Fitting a nanobody to a pterin-binding domain-containing protein

How does a binder grip a surface that is part oily and part polar? The site on this pterin-binding domain-containing protein sets greasy side chains beside charged groups and exposed backbone. Covering the grease is favorable, but any polar group buried along with it needs a partner to replace the water it loses.

Target sequence: MVTKALFVRLEAKPGKEQEVEDFLMGGLPLVEQEPATIAWFGLKIAPSVYGIFDAFPDDAGRKAHLSGKVAEALMAKAPELFAHSPEIMNIDVLAAKLPS

Starting design, a nanobody of 125 residues: QVQLVESGGGSVQAGGSLRLSCAASGRPVYAYEIAWFRQAPGKERENVAVIRAFSANTYYAESVKGRFTISRDNAKNTVYLQMNSLKPEDTAVYYCAAGELSNYPSLRPEDYEYWGQGTQVTVSS

Numbering runs sequentially along each chain, with no antibody scheme. The target offers Lys63, Leu66, Ser67, Ala71, Glu72 and Met75 in helices, Ile88, Met89 and Asn90 in a strand, and Ser85 and Pro86 in a loop. The binder meets them with its CDR1, CDR2 and CDR3 loops. Every swap is made in the binder, on the current lead, which is initially the starting design. All structures and binding effects here are predictions, and none is an experimental finding.

Trial 1. What does Leu101Val+Asn103Lys do? In CDR3, Leu101 rests against target Leu66, and both it and Asn103 touch and hydrogen-bond to target Asn90.

Result: a large predicted loss, with no reliable placement of the binder. Shortening the leucine or replacing the amide with a long cation may disturb the hold on the strand.

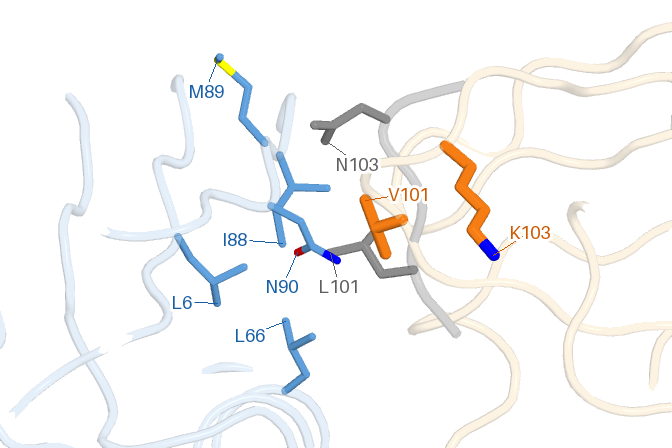
Leu101Val+Asn103Lys near target Leu66, Ile88 and Asn90, with old side chains gray, new ones orange and target residues blue. The close-ups each come from a single predicted structure, whose polar contacts are dashed; the text goes by what most predictions agree on, which may be fewer bonds.

Trial 2. What about Arg27Pro+Phe54Leu? Arg27 in CDR1 only grazes target Lys63, Ala64 and Ser67, while Phe54 in CDR2 lies against target Leu66, Met75 and Ile88.

Result: predicted affinity is about unchanged, and the current lead stays. Leu54 keeps the same partners, and Pro27 merely brushes target Ser67. This greasy patch apparently does not require an aromatic ring.

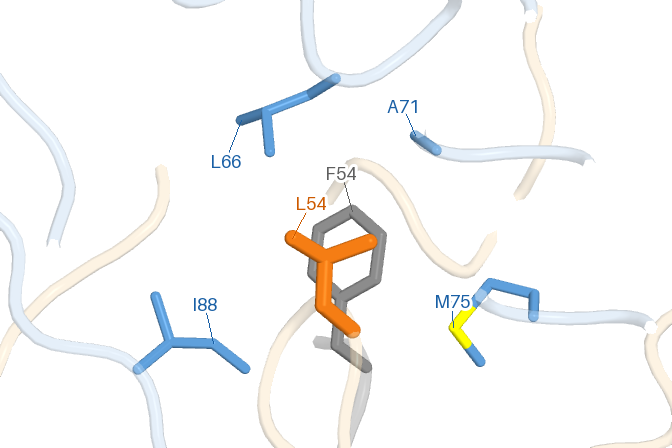
Phe54Leu beside target Leu66, Met75 and Ile88.

Trial 3. How does Phe54Trp+Glu113Ser fare? Phe54 covers that greasy patch, and Glu113 in CDR3 forms a salt bridge with target Lys63.

Result: it underperforms badly in silico, and no dependable complex emerges. The larger ring may crowd the patch, or the missing charge may matter.

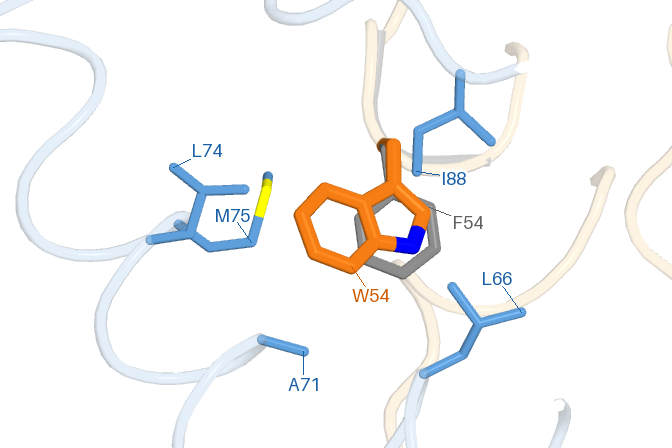
Phe54Trp beside target Leu66, Met75 and Ile88.

Trial 4. What follows from Tyr30Phe+Leu101Ser? Tyr30 in CDR1 leans on target Met75, and Leu101 touches target Leu66 and Asn90.

Result: predicted affinity is lower. Phe30 contacts target Ala71, Glu72 and Met75, while Ser101 hydrogen-bonds to target Asn90 but gives up the leucine's packing. Losing that nonpolar cover is a plausible cost, as is losing the tyrosine hydroxyl.

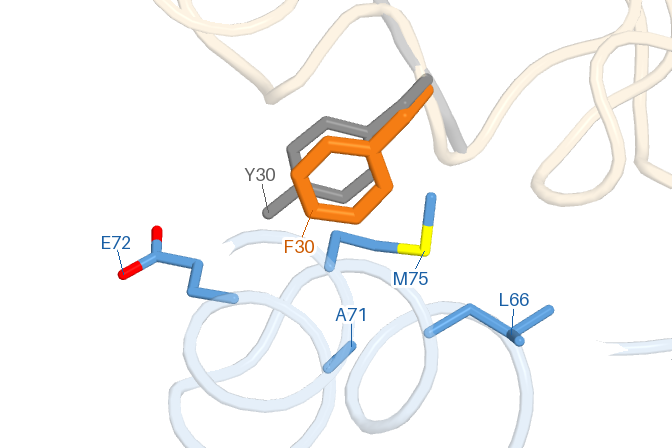
Tyr30Phe near target Ala71, Glu72 and Met75.

Trial 5. What happens with Pro28Val+Tyr30His+Tyr32Met+Phe54Tyr? Pro28 sits on target Ser67, Tyr30 and Phe54 share target Met75, and Tyr32 has no lasting contact.

Result: the set is expected to hurt greatly, and the binder's position becomes uncertain. Tyr54 could bring a hydroxyl into oily surroundings, but the CDR1 swaps are suspects too.

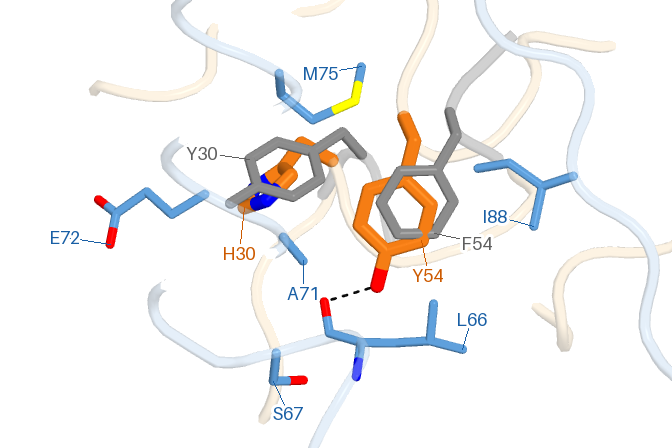
Phe54Tyr and Tyr30His near target Leu66, Met75 and Ile88.

Trial 6. And Pro28Tyr+Tyr30Arg+Phe54Leu+Tyr114Arg? Pro28 meets target Ser67, Tyr30 meets target Met75, Phe54 covers the greasy patch, and Tyr114 makes no stable contact.

Result: a predicted loss. Tyr28 lies against target Lys63 and Ala64, and Arg30 bonds to the backbone of target Ser67 but no longer covers Met75. Leu54 still occupies the patch, and Arg114 finds no partner. Since Leu54 is tolerated in trial 2, the CDR1 swaps seem the likelier cause.

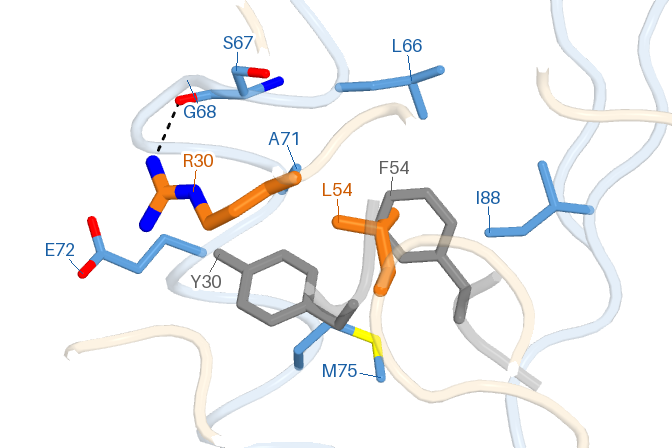
Phe54Leu and Tyr30Arg near target Leu66, Ser67 and Met75.

Trial 7. What comes of Arg27Tyr+Ala56Glu? Arg27 skims the target helix around Lys63, and Ala56 in CDR2 has no regular partner.

Result: this design outperforms in silico and becomes the current lead, carrying both swaps forward. Tyr27 settles against target Lys63 and Ser67 and hydrogen-bonds to the Lys63 backbone. Glu56 takes over Ser55's backbone bond to target Ser85, and Phe54 now also reaches target Ala71. A neutral ring may suit the lysine's neighborhood better than another cation, though either swap could be responsible.

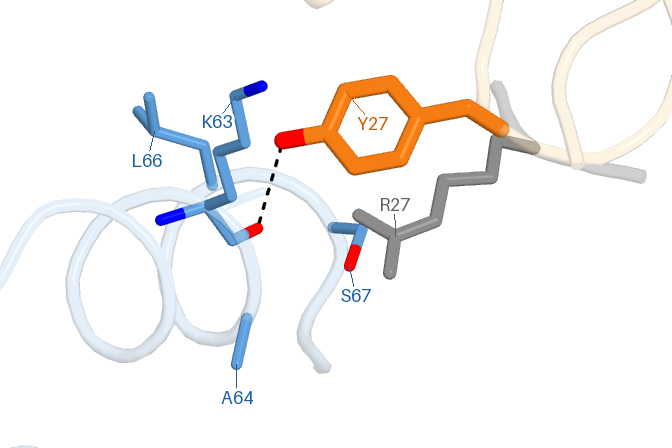
Arg27Tyr beside target Lys63, Ala64 and Ser67.

Trial 8. Where does Ser55Arg+Leu101Ile+Ser102Thr+Asn103Trp take us? Ser55 and Ser102 brush target Ser85 and Asn90, respectively. Leu101 and Asn103 line the target strand from Ile88 to Asn90, hydrogen-bonding to Asn90.

Result: predicted affinity is far lower, and the binder finds no settled position. Tryptophan cannot reproduce the bonding of the small asparagine amide, which may be part of the reason.

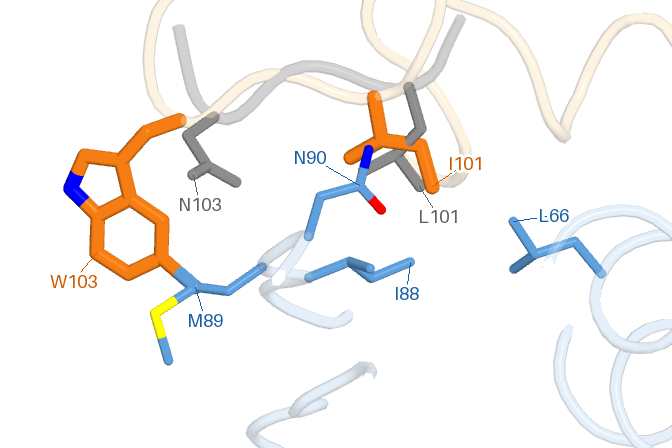
Leu101Ile and Asn103Trp along target Ile88, Met89 and Asn90.

Trial 9. What is the effect of Tyr30Pro+Glu56Gln? Tyr30 covers target Met75, and the backbone of Glu56 bonds to target Ser85.

Result: a steep predicted loss, with no trustworthy binding geometry. Glutamine retains the same backbone groups, so proline's short reach and rigidity look more suspect, although the lost charge could contribute.

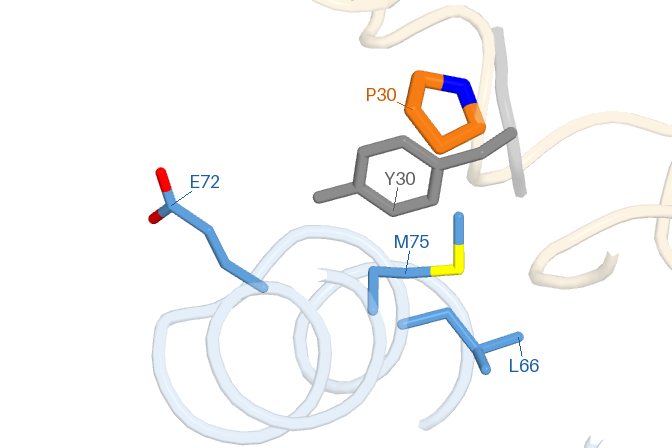
Tyr30Pro near target Leu66, Glu72 and Met75.

Trial 10. How about Pro28Ala+Leu101Val? Pro28 rests on target Ser67, while Leu101 touches target Ile88 and Asn90 and bonds to the latter through its backbone.

Result: the pair underperforms by a wide margin in silico. Val101 keeps those contacts and adds target Leu66, but Ala28 loses hold of the target, and Tyr27 loses its bond to target Lys63. Perhaps proline's ring braces CDR1 against the helix.

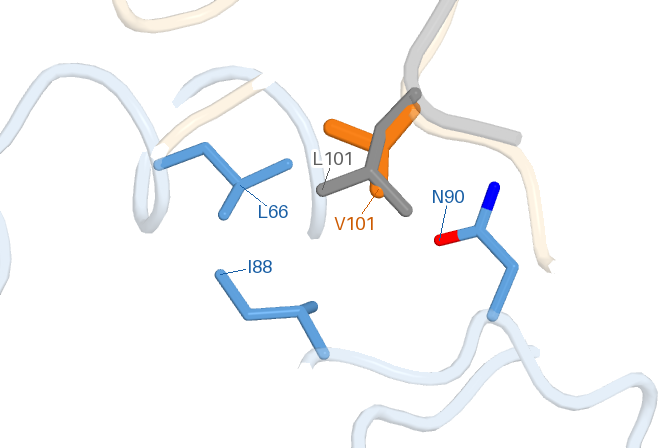
Leu101Val beside target Leu66, Ile88 and Asn90.

Trial 11. What does Tyr27Thr+Glu56Asp change? Tyr27 lies on target Lys63 and Ser67, and Glu56 makes the backbone bond to target Ser85.

Result: predicted affinity holds roughly level, so the current lead stands. Thr27 only skims target Ser67, while Asp56 preserves the bond and the negative charge. The tyrosine's contacts may therefore be worth less than trial 7 suggests, unless aspartate compensates.

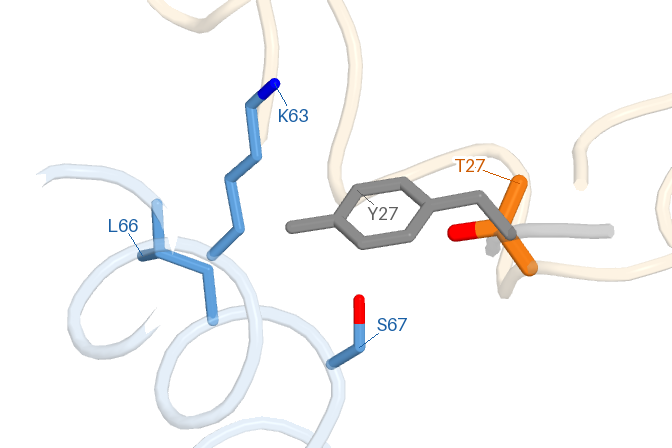
Tyr27Thr beside target Lys63, Leu66 and Ser67.

Trial 12. What of Pro28Gly+Ala31Ser? These CDR1 residues sit against target Ser67 and Leu66, respectively.

Result: the swaps are expected to hurt severely. Gly28 has no lasting contact, Ser31 only grazes the helix, and Tyr27 loses its hold on target Lys63. The echo of trial 10 supports a bracing role for proline, though serine may also suit the oily neighbor poorly.

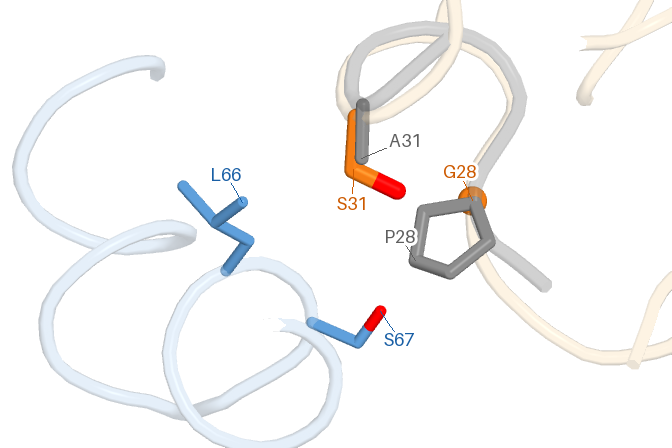
Ala31Ser and Pro28Gly near target Leu66 and Ser67.

Trial 13. How does Tyr27Gln+Tyr30Gly+Ala31Val+Phe54Tyr perform? Tyr27 holds target Lys63 and Ser67, Tyr30 touches target Met75, Ala31 touches target Leu66, and Phe54 spans the greasy patch.

Result: a large predicted loss, leaving no credible docked structure. Stripping two rings from CDR1 probably removes useful packing, and the hydroxyl at position 54 is again a possible liability.

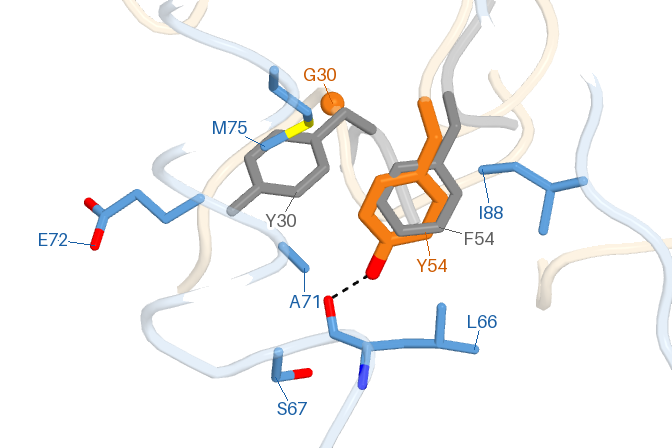
Phe54Tyr and Tyr30Gly near target Leu66, Met75 and Ile88.

Trial 14. What happens with Tyr32Leu+Glu100Asp? Tyr32 has no consistent target partner. Glu100 in CDR3 forms a salt bridge with target Lys63, but also lies near the like charge of target Asp59.

Result: a predicted gain, and both swaps enter the current lead. Asp100 has the same neighbors as the glutamate, and Leu32 still makes no steady contact, so the contacts do not explain the improvement.

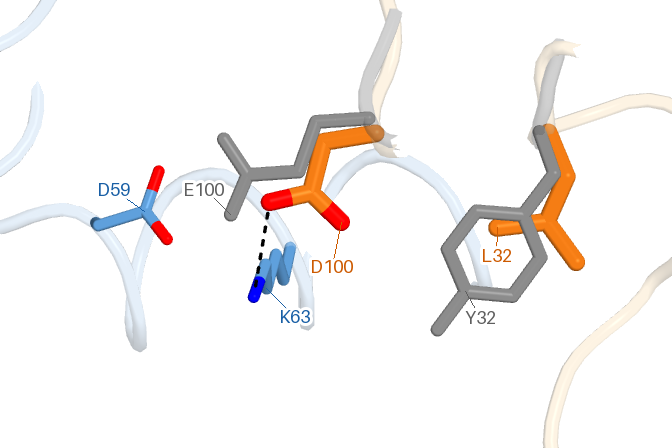
Glu100Asp and Tyr32Leu, with target Asp59 and Lys63.

Trial 15. What about Tyr27Phe+Phe54Tyr+Ser55Lys+Leu101Asp? Tyr27 bonds to target Lys63, Ser55 brushes target Ser85, and Phe54 and Leu101 both touch target Leu66 and Ile88.

Result: predicted affinity is much lower, with no convincing arrangement of the two proteins. A hydroxyl and a carboxylate would face nonpolar side chains, probably shedding water for little return.

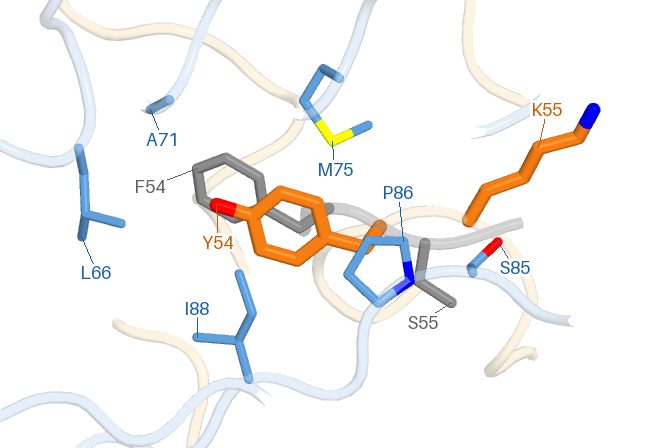
Phe54Tyr and Ser55Lys near target Met75, Ser85 and Ile88.

Trial 16. And Tyr30Glu+Glu56Leu+Asp100Ser+Leu101Ile? Tyr30 covers target Met75, Glu56 bonds to target Ser85, Asp100 pairs with target Lys63, and Leu101 contacts target Leu66, Ile88 and Asn90.

Result: it underperforms heavily in silico, and its placement is unreliable. Glu30 would bring an acid close to target Met75 and Glu72, one of several possible causes.

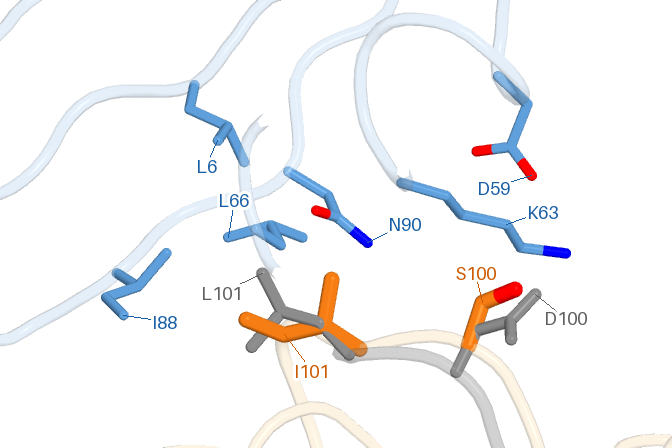
Leu101Ile and Asp100Ser near target Lys63, Ile88 and Asn90.

Trial 17. What does Ala31Trp+Phe54Val do? Ala31 touches target Leu66, and Phe54 contacts target Leu66, Ala71, Met75 and Ile88.

Result: the exchange is expected to hurt. Trp31 reaches target Leu66, Ala71 and Ile88 and bonds to the Leu66 backbone, while Val54 touches target Pro86 and Ile88 but not Met75. Glu56 loses its bond to target Ser85, and Leu101 leaves target Leu66. The bulky ring may displace its neighbors, or valine may be too short.

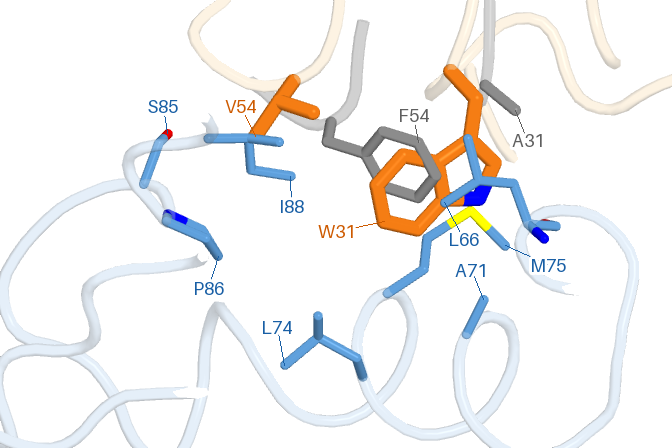
Phe54Val and Ala31Trp near target Leu66, Pro86 and Ile88.

Trial 18. What follows from Phe54Ile+Asn57Ser+Asp100Trp+Pro105Leu? Phe54 covers the greasy patch, and Asp100 pairs with target Lys63 near Asp59. Neither Asn57 nor Pro105 has a steady target contact.

Result: predicted affinity is higher, and all four swaps join the current lead. Ile54 nestles against target Met75, Pro86 and Ile88. Trp100 lies on target Lys63, giving up the salt bridge but also the repulsion from Asp59. Ser57 and Leu105 have no lasting partners. Tyr30 gains target Ala71 and hydrogen bonds to the backbone of target Leu66 and Glu72, while Ala31 and Leu101 leave Leu66 and Glu56 releases target Ser85. The slimmer isoleucine may make room for Tyr30, but no swap is tested alone.

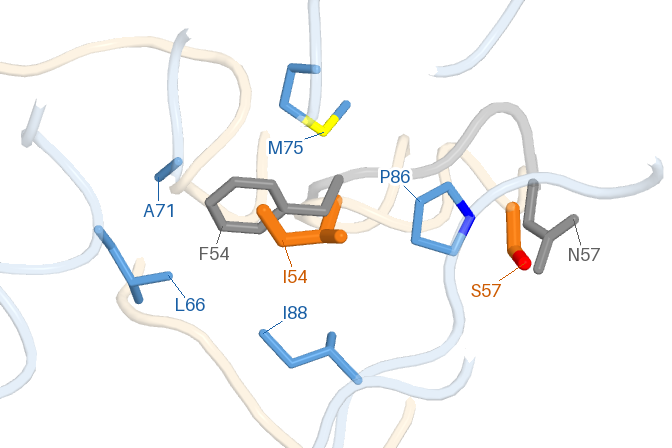
Phe54Ile and Asn57Ser, with target Met75, Pro86 and Ile88.

Trial 19. How does Tyr30Trp+Leu101Phe fare? Tyr30 bonds to target Leu66 and Glu72 and lies against target Ala71, Glu72 and Met75. Leu101 touches target Ile88 and Asn90.

Result: a large predicted loss. Trp30 keeps the bond to target Leu66 but loses the Glu72 bond and the Ala71 contact. Phe101 retains the leucine's contacts and adds target Met89. The larger rings may simply fit less well.

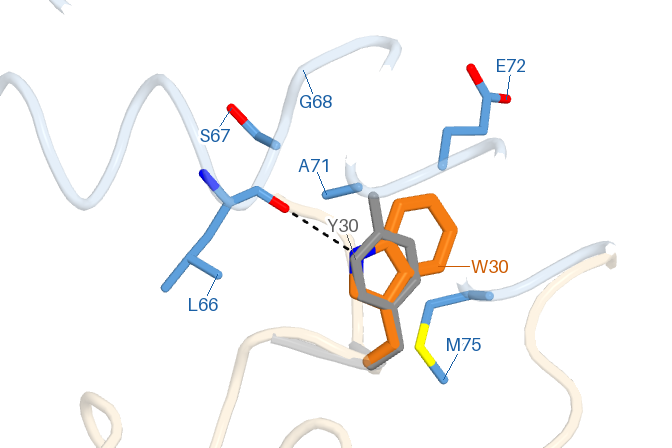
Tyr30Trp near target Leu66, Ala71, Glu72 and Met75.

The best design overall comes from trial 18. It far outperforms the start in silico and has a confidently modelled interface. It carries Arg27Tyr+Tyr32Leu+Phe54Ile+Ala56Glu+Asn57Ser+Glu100Trp+Pro105Leu.

Final design: QVQLVESGGGSVQAGGSLRLSCAASGYPVYALEIAWFRQAPGKERENVAVIRAISESTYYAESVKGRFTISRDNAKNTVYLQMNSLKPEDTAVYYCAAGWLSNYLSLRPEDYEYWGQGTQVTVSS

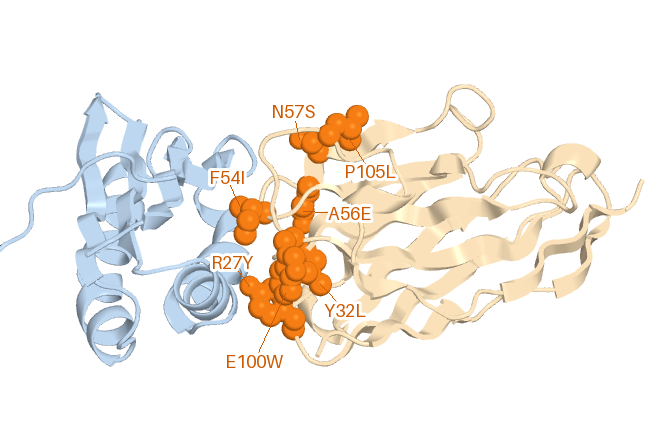
The final complex, with the target pale blue, the binder pale orange and side chains that differ from the start as orange spheres.

So what does this target want? Since swaps always come in groups, each preference is an inference. Along the helices, the predictions favor a rigid Pro28 on target Ser67, a small Ala31, and Tyr30, which both covers target Met75 and bonds to the target backbone. Position 27 is more forgiving, though tyrosine there adds contacts with target Lys63. That lysine accepts either an acid or a broad tryptophan ring from binder position 100.

For the greasy patch around target Met75 and Ile88, the predictions favor a medium-sized nonpolar residue at binder position 54: isoleucine, with phenylalanine and leucine also workable. Next to it, binder Ser55 supplies the final design's backbone bond to target Ser85. On the strand, they favor Leu101 for packing and Asn103 for its amide, both hydrogen-bonding to target Asn90.

What should a binder avoid? The predictions disfavor designs with tyrosine or tryptophan at position 54, long cations at 55, or any of the replacements tried for Pro28, Tyr30, Ala31, Leu101 and Asn103. They favor side chains sized to their place, with oily groups on oily surface and polar groups within reach of a partner.